The target is a Na+-translocating membrane potential-generating system MpsC domain-containing protein from a Bacillota bacterium.

Target sequence: MKFGVMEGRSMYQREIGHIIVQILKSATGKGPSFVRVSLSENILIVDIKGALTAMERTLLKDSIGNLGLIRIIRKKIMESAMNEFVNQLQEVTHIADLNVNRCNIEIDYENDRLIMIFICNQFLPE

Starting minibinder sequence: MTVEEEVEELIKEVVKALYKVGEEEEGQKELKRIFGFLDPEVFEELVKELYEEALKRVKELEKQ

Predicted complex (target, then binder):
Amino acid sequence: MKFGVMEGRSMYQREIGHIIVQILKSATGKGPSFVRVSLSENILIVDIKGALTAMERTLLKDSIGNLGLIRIIRKKIMESAMNEFVNQLQEVTHIADLNVNRCNIEIDYENDRLIMIFICNQFLPE
Amino acid sequence: MTVEEEVEELIKEVVKALYKVGEEEEGQKELKRIFGFLDPEVFEELVKELYEEALKRVKELEKQ
């Protein structure tokens, strides 16, 4: 067994990405093709490609007006997962009172992109 | 047709779109997984938000 060395924000970013992949796989059954995590001050941005499911693509093919429906569903997935996500964030960062104040989800259907934006209650240190 | 009847028709259309996906085995698995993932309270909130989305679509039809 090898011990990983935490190398500042890049170590947090990889672990956060894995947490999001696990949540999406649990909820939808589909793992994304790419996940990129960006962290700046109290803002966490998760840029996700290949996460749209066959159901979501079918709904958007029927009507682009269904984008609102898909956004609602994706937000409810994260609301159900939020306590576990926050708990894992606290474990990764070692900040016991870290919390997420806001989660916004944007969908770029044409590029098969899902962007999650988390506003935390405090700055995330290295 | 009343506003309430128009809302009911829009809800039926949203449900129809979901059932269209649900007619296929892969779609059924996705729906079951997502709905099973949601906490019961979050699922109730989802239903309320779908109703609000249906109302928004009715309001847009009235502007035409």

All structures and binding effects described here are computed, and none has been measured.

Step 1 makes V14L, L46W and E49Q in the starting binder. Basically, these edits push predicted binding downward. Beforehand, Val14 on the binder's helix 1 touches target Leu69, while Leu46 and Glu49 on helix 3 lie against target Ile72 and Lys76. Neutral glutamine cannot keep Glu49's salt bridge to Lys76, and tryptophan may be too bulky, but the variant cannot be placed reliably on the target, so neither explanation is established. The starting design remains the current lead.

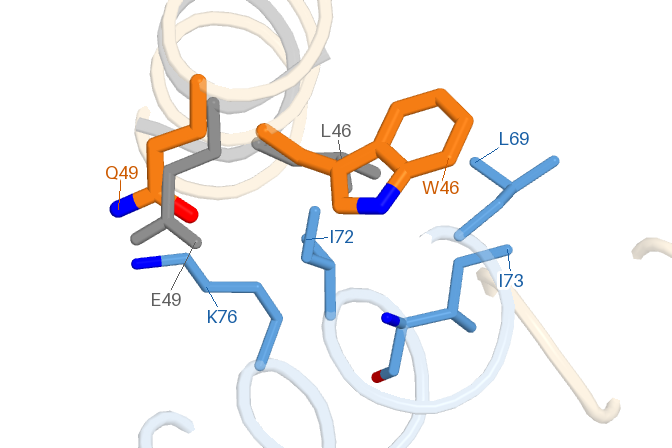
E49Q and L46W overlaid on the starting pose near target Ile72 and Lys76, with old side chains gray, new ones orange and target residues blue. Here and below, any dashes link polar atoms that lie close in one sampled model; the text counts only contacts that most of the models share.

Step 2 tries V14F alone. If this edit is made, binding to the target is likely to be better. Like valine, phenylalanine rests on target Leu69, and its larger ring probably covers that hydrophobic side chain more fully. Elsewhere, binder Glu53 reaches target Ile72 and binder Val21 leaves target Thr58. V14F is carried forward.

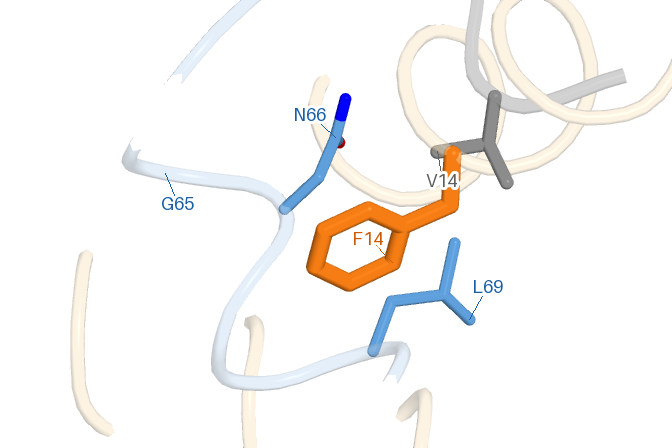
V14F beside target Gly65, Asn66 and Leu69.

Step 3 is E30F, on helix 2. With it in place, predicted binding is far weaker than for the current lead. Binder Glu30 hydrogen-bonds to target Thr53 and the backbone of Met55. A phenyl ring can make neither bond, which may be why no dependable complex emerges. The edit is dropped.

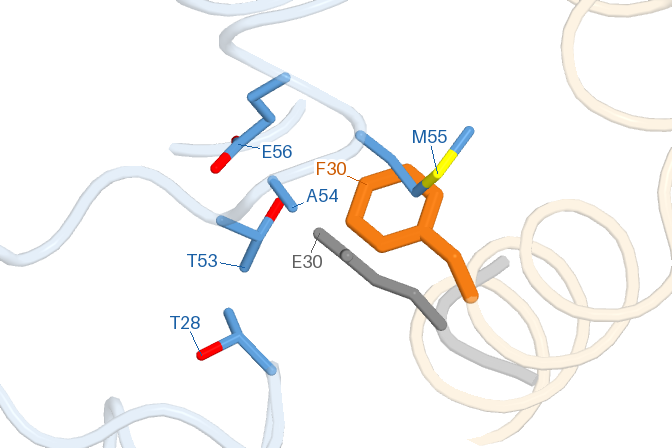
E30F beside target Thr53, Met55 and Glu56.

Step 4 combines F14Y, L18E and L38V. Together they push predicted binding sharply downward and are discarded. In the current lead, Phe14 and Leu18 share target Leu69, and loop residue Leu38 meets target Lys76 and Ile77. The variant's placement is uncertain, but a hydroxyl and a charge plausibly suit Leu69 poorly, and valine has less reach than leucine.

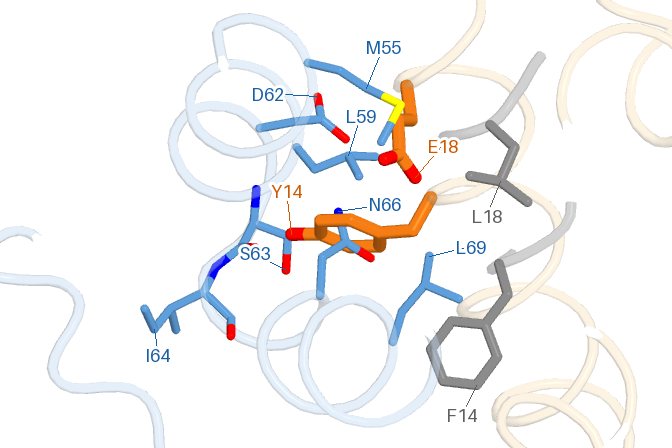
F14Y and L18E overlaid on the earlier pose near target Leu59, Asp62 and Leu69.

Step 5 brings K20I, E30M and E49G. If these edits are made, binding is likely to be much poorer. They remove the groups behind two salt bridges, binder Lys20 to target Asp62 and binder Glu49 to target Lys76, along with the hydrogen-bonding carboxylate of binder Glu30. Glycine may also loosen helix 3. With no trustworthy pose, these costs cannot be separated, and none of the edits is kept.

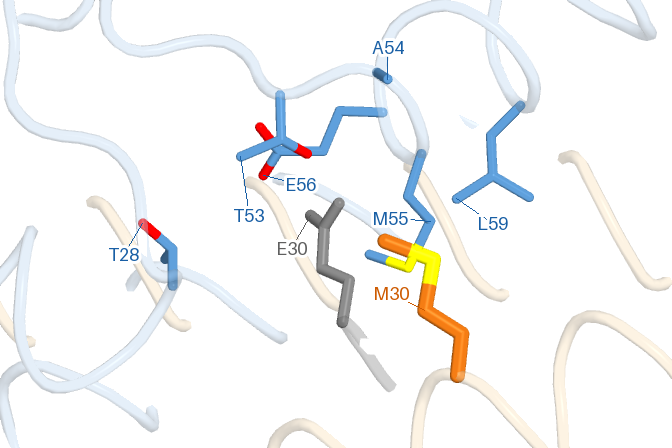
E30M overlaid on the earlier pose near target Thr53, Ala54 and Met55.

Step 6 is F37V, on helix 2. With valine in place, modelled binding is far weaker than for the current lead. Binder Phe37 spans two target helices, touching Ser26 and Ala27 on one and Ile77, Ser80 and Ala81 on the other. Valine is probably too short to bridge them, and the variant has no clear binding position. Phe37 stays.

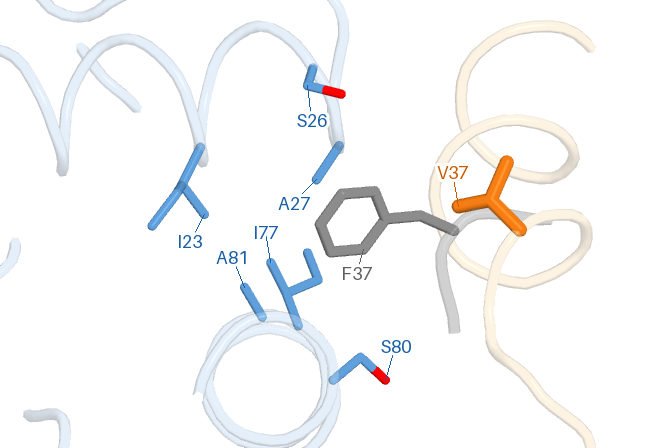
F37V overlaid on the earlier pose near target Ser26, Ala27, Ile77 and Ala81.

Step 7 makes R57Q, on helix 3. Basically, this edit pushes predicted binding upward, and it joins the current lead. Arginine and glutamine both hydrogen-bond to the backbone of target Gly65. Glutamine is shorter and uncharged, but the contacts do not explain the gain.

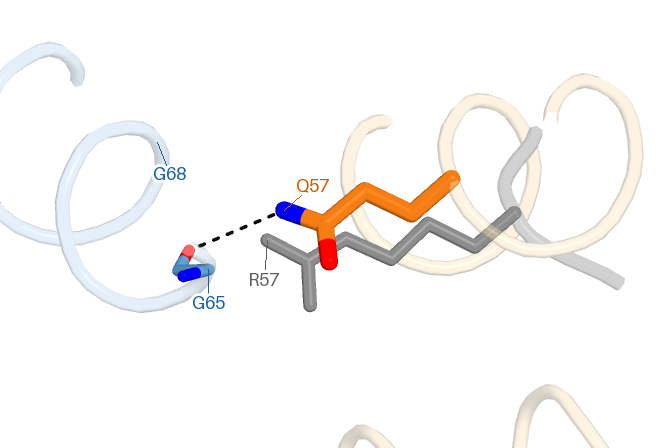
R57Q beside target Gly65 and Gly68.

Step 8 makes V42A, E45K, E49I and L50E along helix 3. If all are made, binding is likely to be much poorer. In the current lead, this face runs along target Leu69, Ile72, Lys76 and Ser80. The edits remove Glu49's salt bridge to Lys76, put a positive charge near that lysine and bring an acid toward the hydrophobic Leu69 and Ile72. Any of these could hurt, though the new pose is unresolved. The set is dropped.

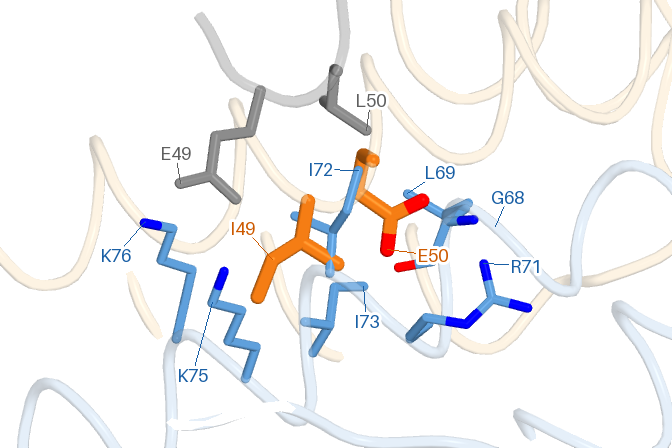
E49I and L50E overlaid on the earlier pose near target Leu69, Ile72 and Lys76.

Step 9 combines E13N, V42S and Q57T. With these in place, predicted binding is stronger than for the current lead, and all are carried forward. Binder Ser42 keeps valine's contact with target Lys76 and replaces packing against target Ser80 with a hydrogen bond. Binder position 13 has no stable contact before or after, and Thr57 only grazes target Gly65, where glutamine made a hydrogen bond. Binder Phe14 also gains target Asn66 and Ile70. The serine bond may help, but no edit is isolated.

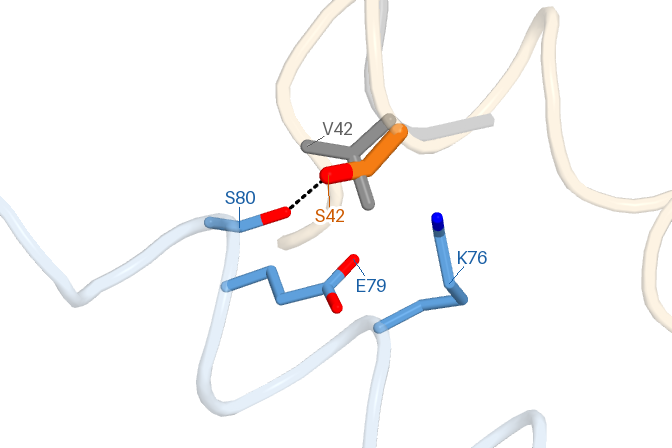
V42S beside target Lys76, Glu79 and Ser80.

Step 10 is V21K, on helix 1. This edit pushes predicted binding steeply downward. Binder Val21 sits against target Met55, a nonpolar partner that probably offers little to a long, charged lysine. The variant cannot be positioned with confidence, and valine stays.

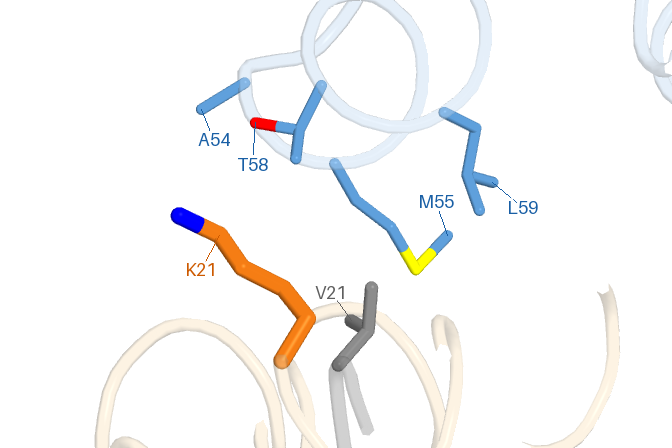
V21K beside target Met55, Thr58 and Leu59.

Step 11 tries E30D. If this edit is made, binding is likely to be much poorer. The shorter acid gives up target Thr53 and hydrogen-bonds to the backbone of target Ala54 as well as Met55. Helix 1 gains packing on target Thr58 and Leu59, but binder Asp39 loses its backbone hydrogen bond to target Ser80, and binder Leu10 leaves target Gly65. The binder may be shifting to accommodate the shorter reach. The current lead is unchanged.

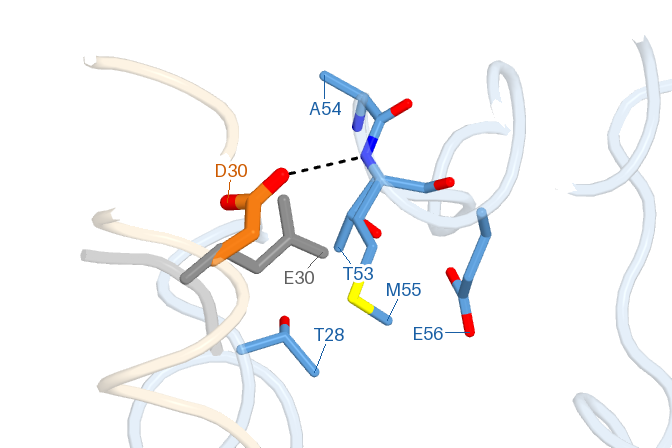
E30D beside target Thr53, Ala54 and Met55.

Step 12 combines L10I, E30D, E49D and T57Q. With these in place, predicted binding is stronger than for the current lead, and all are kept. Binder Asp30 makes the same backbone bonds as in step 11, and Asp49 retains the salt bridge to target Lys76. Binder Ile10 and Gln57 only brush the target around Leu69. Binder Ala17 now meets target Asp62, with which binder Lys20 forms a salt bridge, although binder Phe14, Phe37 and Leu38 each lose some contact. Since E30D alone fares badly, its effect appears to depend on the accompanying edits.

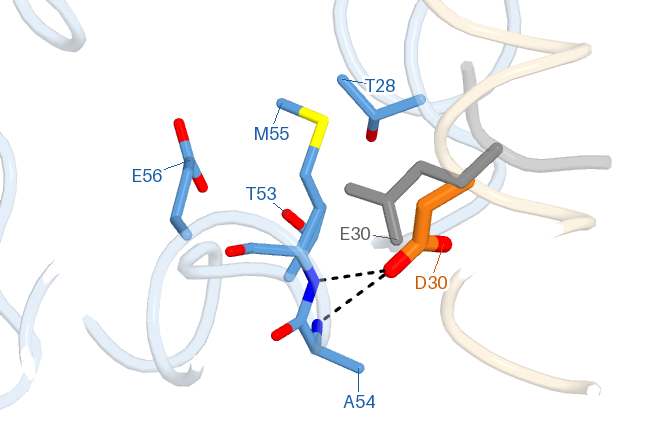
E30D among target Thr28, Thr53, Ala54, Met55 and Glu56.

Step 13 is G22A, on helix 1. Basically, the edit leaves predicted binding about where it is. Alanine generally suits a helix better than glycine, but neither holds a lasting contact with the target here. Glycine is retained.

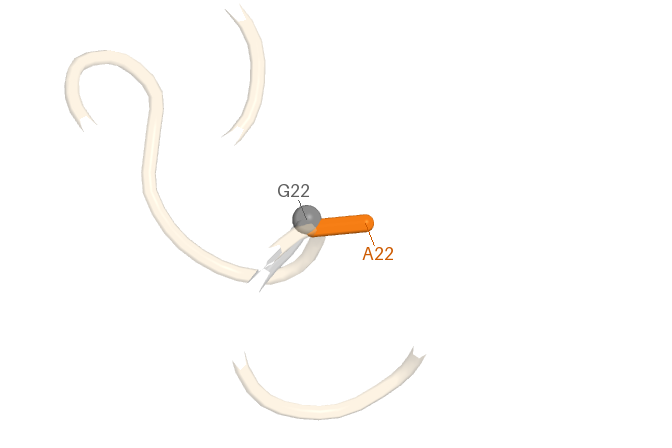
G22A, with no target residue close enough to be drawn.

Step 14 makes L31V, on helix 2. If this edit is made, binding is likely to be comparable. Both side chains lean on target Met55, and binder Leu18 now touches it too, perhaps offsetting valine's smaller size. The current lead keeps Leu31.

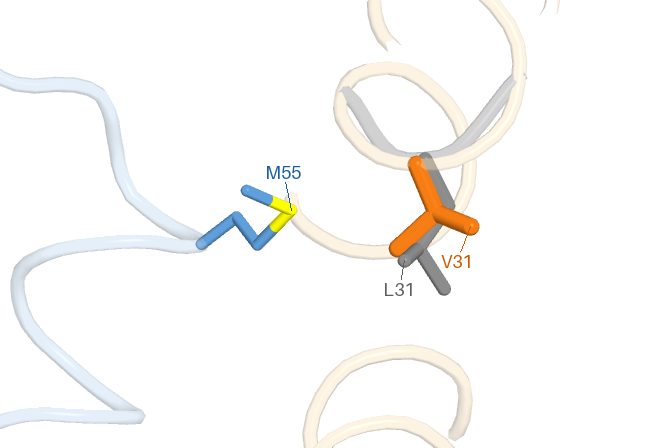
L31V beside target Met55.

Step 15 brings F14L, A17L, R33H and S42L. With these in place, computed binding is far weaker than for the current lead, so none is kept. Binder Phe14 contacts target Leu59, Asn66, Leu69 and Ile73, a patch that leucine may underfill. Histidine may not match binder Arg33's reach across target Ala27, Thr28 and Gly29, and the other leucines add nonpolar bulk near target Asp62 and Ser80. Without a reliable pose, these remain possibilities.

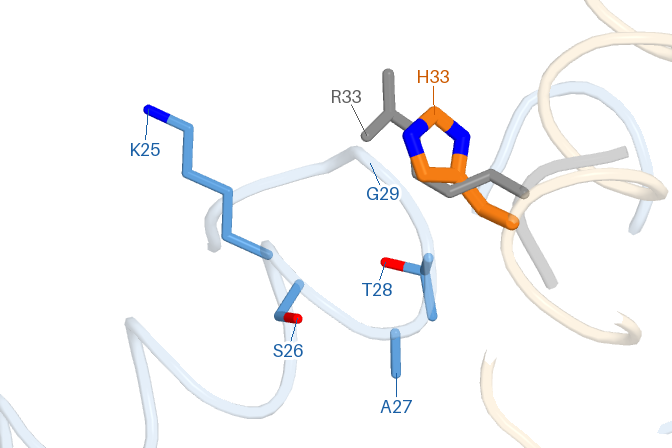
R33H beside target Ala27, Thr28 and Gly29.

Step 16 combines A17L, K20N, L31F and L50Y. Together they push predicted binding far downward and are discarded. Asparagine cannot keep binder Lys20's salt bridge to target Asp62, and leucine may crowd that acid where alanine fits. Aromatic rings also replace the leucines resting on target Met55 and on Leu69 and Ile72. The new arrangement is too uncertain to single out a cause.

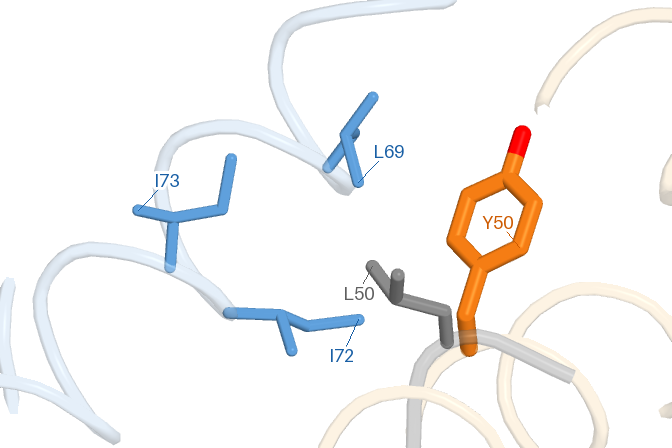
L50Y beside target Leu69, Ile72 and Ile73.

The best design overall comes from step 12 and carries L10I, E13N, V14F, E30D, V42S, E49D and R57Q. Its interface is confidently modelled, and it is predicted to bind far better than the start.

Final sequence: MTVEEEVEEIIKNFVKALYKVGEEEEGQKDLKRIFGFLDPESFEELVKDLYEEALKQVKELEKQ

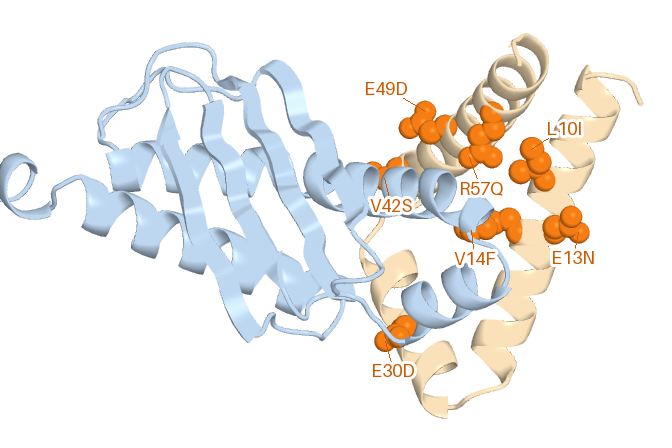
The whole final complex, with the target pale blue, the binder pale orange and side chains that differ from the start as orange spheres.

The predictions favor a binder with phenylalanine at positions 14 and 37, each preferred over valine in a single edit. Phe14 covers the patch around target Leu69, and Phe37 bridges target Ala27 and Ile77. Target Met55 suits aliphatic partners at binder positions 21, 31 and 34, with leucine or valine acceptable at 31. Binder Leu46 and Leu50 continue the nonpolar surface over target Ile72.

The favored polar contacts start with an acid at binder position 30 that hydrogen-bonds to the backbone of target Met55. Glutamate serves, while aspartate is favored only alongside other edits. Binder Lys20 pairs with target Asp62, binder Glu45 and Asp49 pair with target Lys76, and positions 17 and 42 hold small side chains, though support for these comes only from combined edits. The predictions argue against a nonpolar residue at 30, lysine at 21 and valine at 37, and more tentatively against acids facing target Leu69 or removal of the salt bridges.